# Substitutions in a nanobody against an archaeal eL8/eL30 family protein

The target is an archaeal protein containing a ribosomal protein eL8/eL30/eS12/Gadd45 domain, and the binder is a 125-residue nanobody.

Target sequence: MIDVNKALKDVSKKGTILIGEKQTKAAIKNGSAKLVVMAQNCPSAKPIATLSKEQKVPVYTYPYTGVELGYTCGKNFSVSCLAVLEEGESTILQLVKKRK

Starting nanobody: QVQLQESGGGLVQAGGSLRLSCAASGRLSDFFTVGWYRQAPGKEREFVATINSEGGTYYADSVKGRFTISRDNAKNTVYLQMNSLKPEDTAVYYCAASDFFWLGPPPYAELWDYWGQGTQVTVSS

Numbering runs sequentially along each chain, without an antibody scheme. The target site comprises a helix bearing Lys46, Ala49 and Lys53, a strand from Val59 to Thr61, and a helix end at Leu95 and Val96 that leads into the basic tail of Lys97, Lys98 and Arg99. The starting nanobody meets it mostly through CDR3, with CDR1 beside the tail.

All structures and binding outcomes here are computed, not measured. Each candidate is made from the running best and compared with it.

1. The predicted binding call for D99T, in CDR3, is a large loss. The binder's Asp99 forms a salt bridge with target Arg99, and the candidate cannot be placed reliably on the target. Threonine carries no charge, so losing that pairing is the likely cause. The starting design stays.

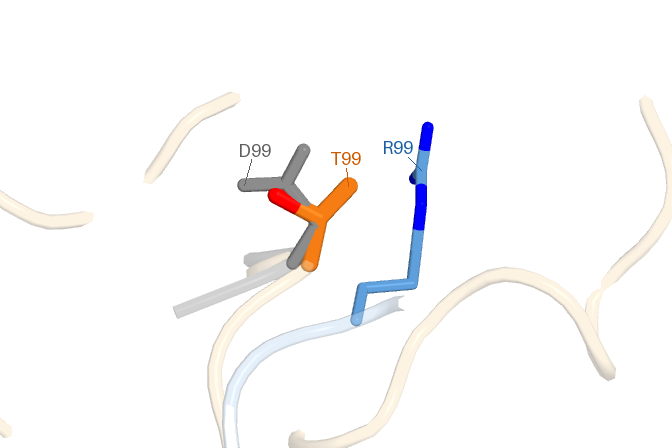
D99T laid onto the earlier pose beside target Arg99, with the old side chain gray, the new one orange and the target blue. Throughout, dashed lines are the polar contacts of just the one model drawn; the text counts only contacts that most of the models share.

2. I'd call the combination of F32E, D99P and P107T a heavy loser for predicted binding. In the running best, Phe32 of CDR1 rests against target Lys98 and Arg99, Asp99 pairs with that arginine, and Pro107 of CDR3 grazes target Thr61. No dependable pose emerges. Removing the salt bridge again may contribute, but the three effects cannot be separated, and the set is dropped.

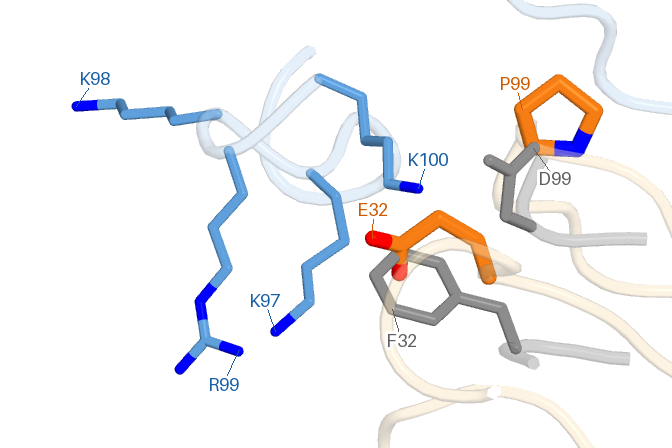
F32E and D99P beside the target's Lys97 to Lys100.

3. The L103Y variant shows poorer predicted binding. Leu103, in CDR3, lies against target Tyr60 and Leu95. Tyrosine brings a larger, rigid ring and a polar hydroxyl, which may fit this nonpolar patch badly, although the candidate's placement is too uncertain to show how. Leucine stays.

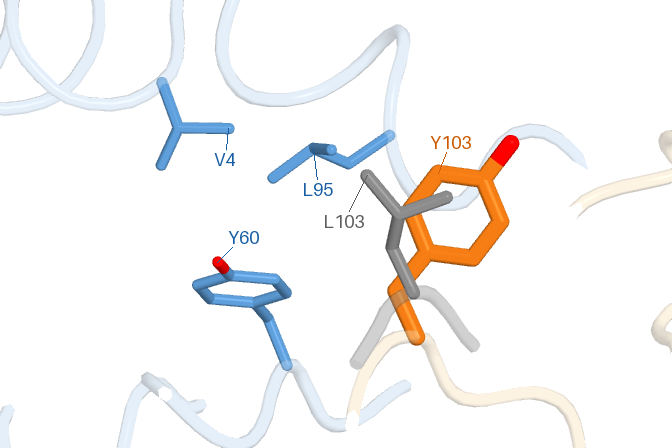
L103Y with target Val4, Tyr60 and Leu95.

4. For Y108Q, the computed binding call is a loss. Tyr108 of CDR3 covers Ala45, Lys46 and Ala49 on the target helix, and with glutamine the binding geometry is unresolved. A flexible amide probably replaces a broad ring poorly over these small alanines. The starting design remains the running best.

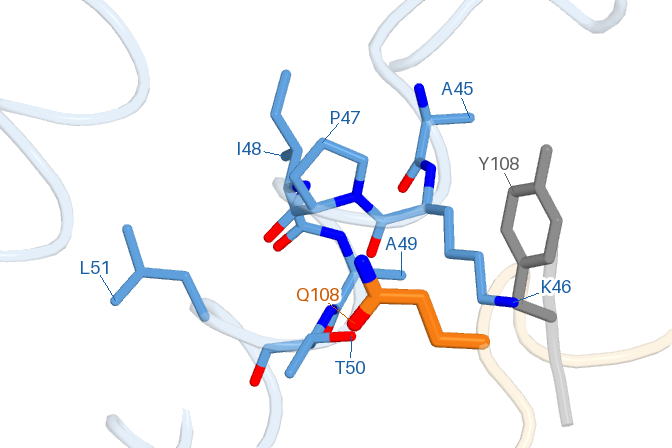
Y108Q laid onto the earlier pose, along target Ala45 to Leu51.

5. I'd call F101I a winner for predicted binding. Phe101 of CDR3 contacts target Val96. Isoleucine keeps that contact, adds target Pro58 and Lys98, and makes a backbone-to-backbone hydrogen bond with target Val59. Side chains branched at the beta carbon favor an extended backbone, which may help CDR3 pair with the target strand. This candidate becomes the running best.

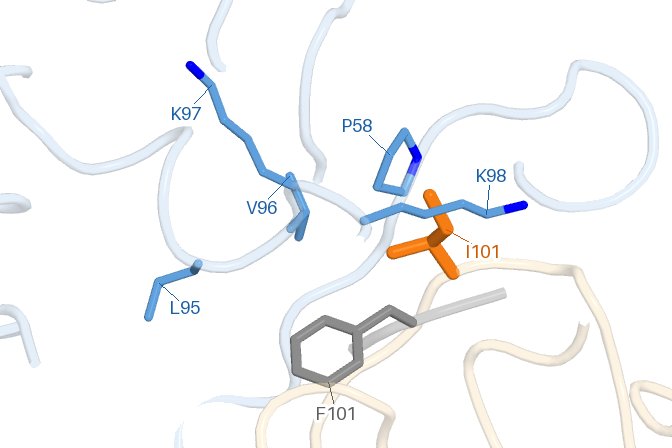
F101I with target Pro58 and Leu95 to Lys98.

6. The I101L variant shows much poorer modelled binding. The contacts of Ile101 with target Pro58, Val59, Val96 and Lys98 give way to a complex with no trustworthy arrangement. Leucine has the same atoms but branches one carbon farther out, suggesting that shape matters here beyond hydrophobicity. Isoleucine is kept.

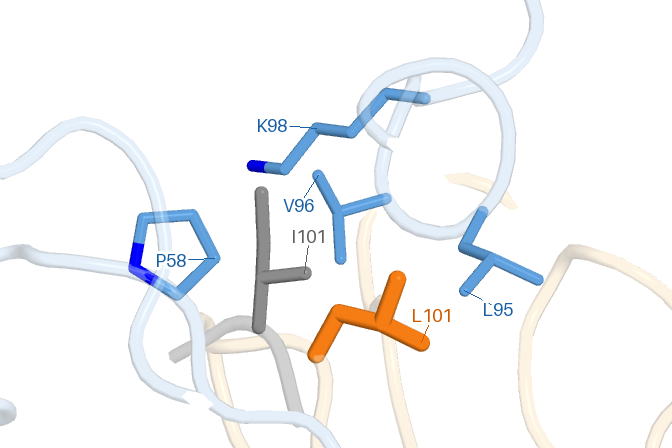
I101L laid onto the earlier pose, with target Pro58, Leu95, Val96 and Lys98.

7. The predicted call for L103Y, now alongside Ile101, is a large loss. In this background the binder's Leu103 makes backbone hydrogen bonds with target Val59 and Thr61, and nestles against Tyr60, Leu95 and Val96. The tyrosine candidate again finds no convincing placement, plausibly because its ring is too bulky for that space, and is discarded.

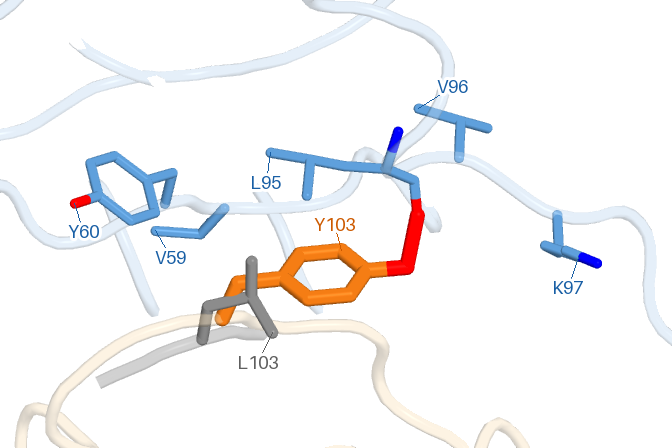
L103Y with target Val59, Tyr60 and Leu95 to Lys97.

8. I'd call D113F a loser by a wide margin for computed binding. Asp113, late in CDR3, forms a salt bridge with target Lys53. Phenylalanine cannot balance the lysine's charge, which probably explains the result, though the new pose is too uncertain to inspect. Aspartate stays.

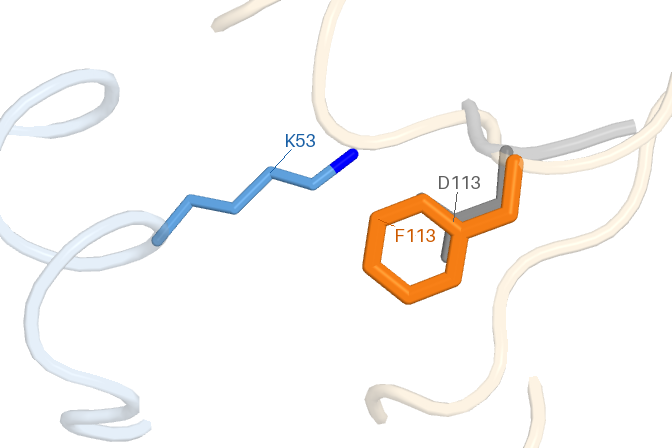
D113F laid onto the earlier pose beside target Lys53.

9. The L103M variant shows weaker predicted binding. Methionine preserves the backbone bonds to target Val59 and Thr61 and still meets Tyr60, but loses leucine's packing against Leu95 and Val96. The unbranched chain seems to fill this patch less well, even with the strand pairing intact. Leucine is retained.

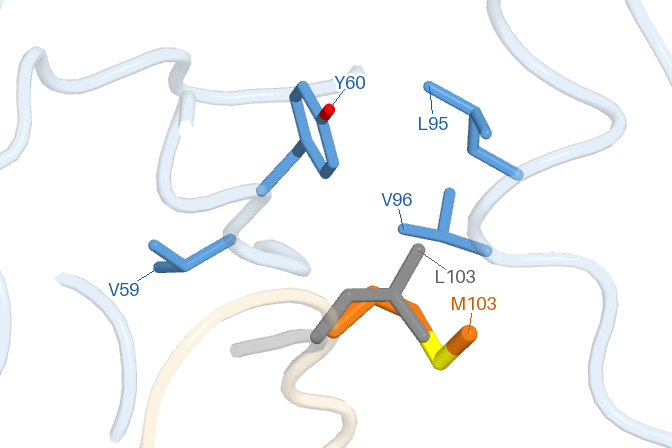
L103M with target Val59, Tyr60, Leu95 and Val96.

10. The modelled binding call for D30E, in CDR1, is a loss. Asp30 only brushes target Lys98, and the longer glutamate holds no lasting contact. Elsewhere, binder Pro105 gains a backbone hydrogen bond to target Thr61, while binder Tyr108 loses target Ala49. These mixed changes do not clearly explain the result. Asp30 stays.

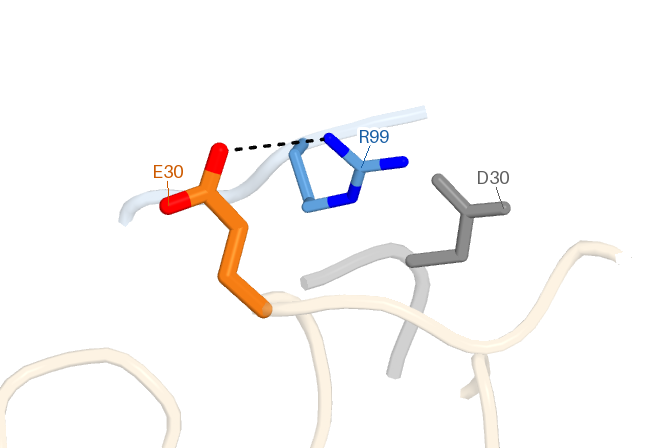
D30E near target Arg99, with the old binder laid onto the new pose.

11. I'd call I101W, L111W and D113W together a major loser for predicted binding. The original CDR3 residues serve different parts of the target: Ile101 pairs with its strand, Leu111 lies against its Ala49 and Lys53, and Asp113 bridges to that lysine. The candidate has no reliable pose. Crowding by the tryptophans and the lost charge are both plausible, with no single substitution isolated. None is kept.

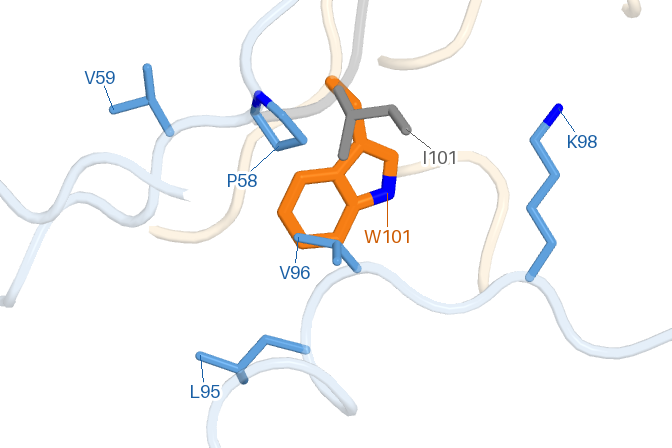
I101W with target Pro58, Val59, Leu95, Val96 and Lys98.

12. The variant combining S53W, P106R and Y108F shows better predicted binding. In CDR2, Ser53 skims target Arg99, whereas tryptophan skims Leu95. Binder position 106 has no steady contact before or after. Phe108 keeps an aromatic ring on target Lys46 and trades Ala49 for Ala45. In CDR1, Asp30 gains packing on target Lys98 and Phe31 on Lys97 and Lys98, while Phe32 leaves Lys98. Binder Leu111 also loses a backbone hydrogen bond to target Lys53. A better fit against the tail may explain the gain, but no one substitution can be credited. All three carry forward.

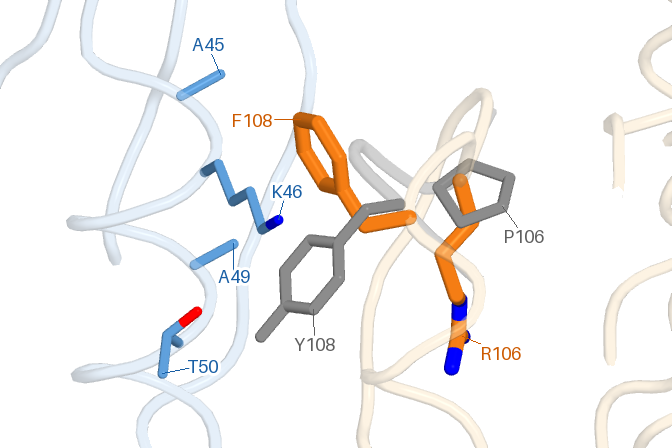
Y108F and P106R with target Ala45, Lys46, Ala49 and Thr50.

13. The computed call for I101L on this new running best is a large loss. Like isoleucine, leucine touches target Pro58 and Val96 and bonds to the Val59 backbone. However, the nanobody shifts, and its Asp30, Phe31 and Phe108 lose their packing on target Lys98, Lys97 and Lys46, respectively. Branching at position 101 may therefore influence how the whole binder sits. Isoleucine stays.

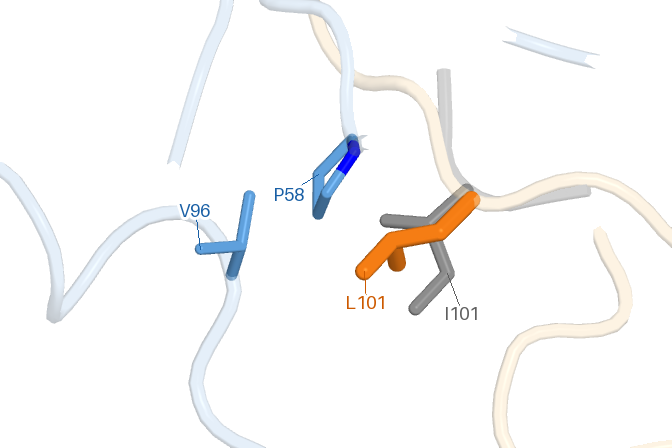
I101L with target Pro58 and Val96.

14. I'd call L103Y in this background a heavy loser for modelled binding. Tyrosine keeps the strand pairing and the contact with target Leu95, and adds a backbone hydrogen bond to Thr61, but loses Tyr60. The binder moves: its Trp53 gains target Lys98 and Arg99, and its Phe100 gains Lys56, while its Asp30 and Phe31 lose their packing on the tail. Accommodating the ring apparently costs more than the new contacts return, so leucine remains.

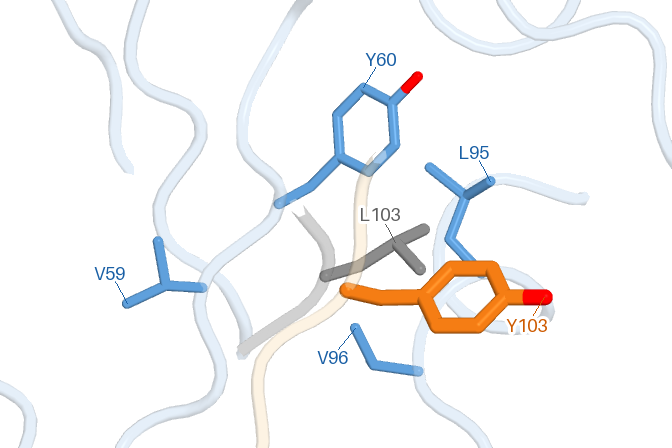
L103Y with target Val59, Tyr60, Leu95 and Val96.

15. The G104N variant shows far poorer predicted binding. Gly104 of CDR3 scarcely reaches target Thr61, whereas asparagine packs against it and hydrogen-bonds to it. Binder Arg106 and Leu111 gain hydrogen bonds to target Gln40 and Lys53, respectively, though binder Pro105 loses Thr61. The contacts do not explain so large a loss; perhaps the loop needs backbone angles that glycine adopts more easily. Glycine is kept.

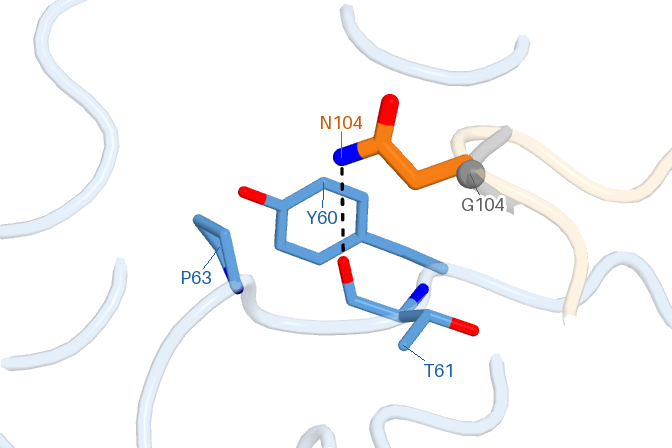
G104N with target Tyr60, Thr61 and Pro63.

16. The predicted binding call for E54K, in CDR2, is a gain. Glu54 makes only glancing contact with target Met1, while lysine hydrogen-bonds to the backbone of target Gln94 and Leu95. The neighbouring binder Trp53 now packs against target Val96 and bonds to the Lys97 backbone. A positive amine suits the exposed carbonyls at a helix end, which likely favors it over glutamate despite the basic tail nearby. E54K joins the running best.

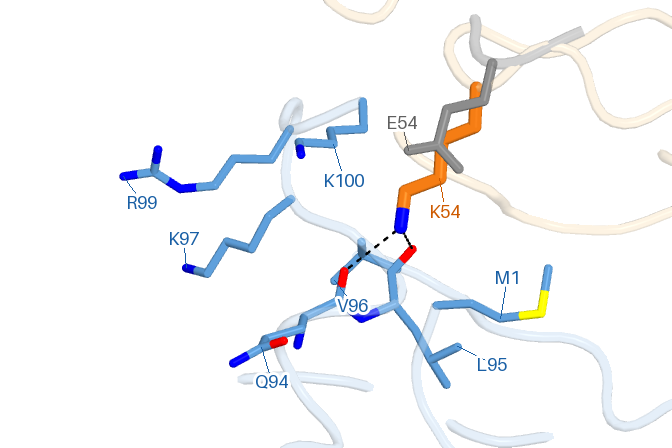
E54K with target Met1, Gln94 to Lys97, Arg99 and Lys100.

17. I'd call F31E, W53F and K54I together a big loser for predicted binding. Glu31 gives up phenylalanine's packing on target Lys97 and Lys98. Phe53 retains target Lys98 but loses Val96 and, lacking an indole NH, the bond to Lys97. Ile54 cannot make lysine's hydrogen bonds and only grazes the target. In CDR3, Phe100 gains target Val57 and Leu111 loses Thr50. The lost contacts around the tail probably drive the result, in unknown shares, and the set is rejected.

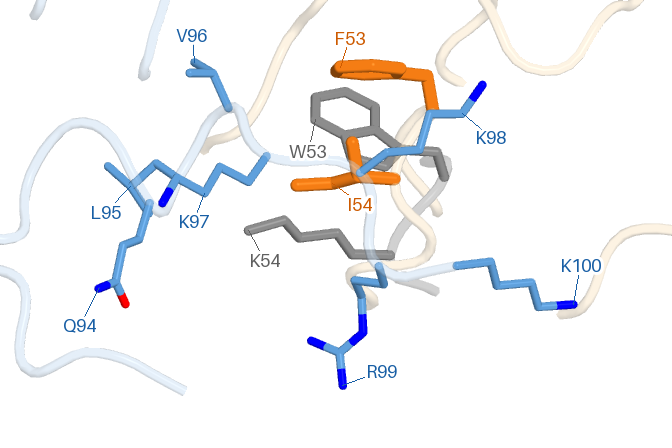
W53F and K54I beside target Gln94 to Lys100.

The best design overall is candidate 16, which carries S53W, E54K, F101I, P106R and Y108F. It is predicted to bind far better than the starting nanobody, and its interface is modelled with confidence.

Final nanobody: QVQLQESGGGLVQAGGSLRLSCAASGRLSDFFTVGWYRQAPGKEREFVATINWKGGTYYADSVKGRFTISRDNAKNTVYLQMNSLKPEDTAVYYCAASDFIWLGPRPFAELWDYWGQGTQVTVSS

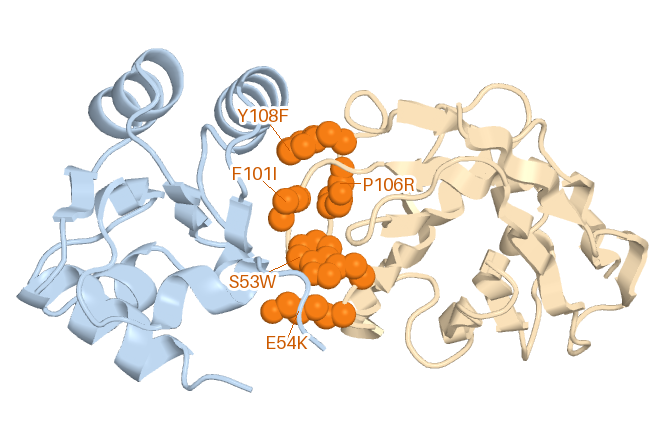
The final complex, with the target pale blue, the binder pale orange and side chains that differ from the start as orange spheres.

The predictions favor a CDR3 that pairs its backbone with target Val59 and Thr61. They prefer beta-branched isoleucine at binder position 101, leucine at 103 against target Tyr60 and Leu95, and glycine at 104. The binder's Phe100, Trp102 and Pro105 add packing around this strand, although no candidate varies them.

On one side, the favored binder covers the target helix with an aromatic ring at 108 and leucine at 111, while its acidic Glu110 and Asp113 pair with target Lys46 and Lys53. On the other, its Trp53 and Lys54 donate hydrogen bonds to the target backbone where the helix ends and the tail begins. Its Phe31 lies against the tail's lysines, and its Asp30 forms a salt bridge with target Lys98.

The predictions argue against leucine at binder position 101, tyrosine or methionine at 103, asparagine at 104 and glutamine at 108, and against lengthening Asp30 or removing the charge of Asp99 or Asp113. Closely matched side-chain shapes along the strand, flanked by well-placed charges, appear to matter more to this target than added bulk.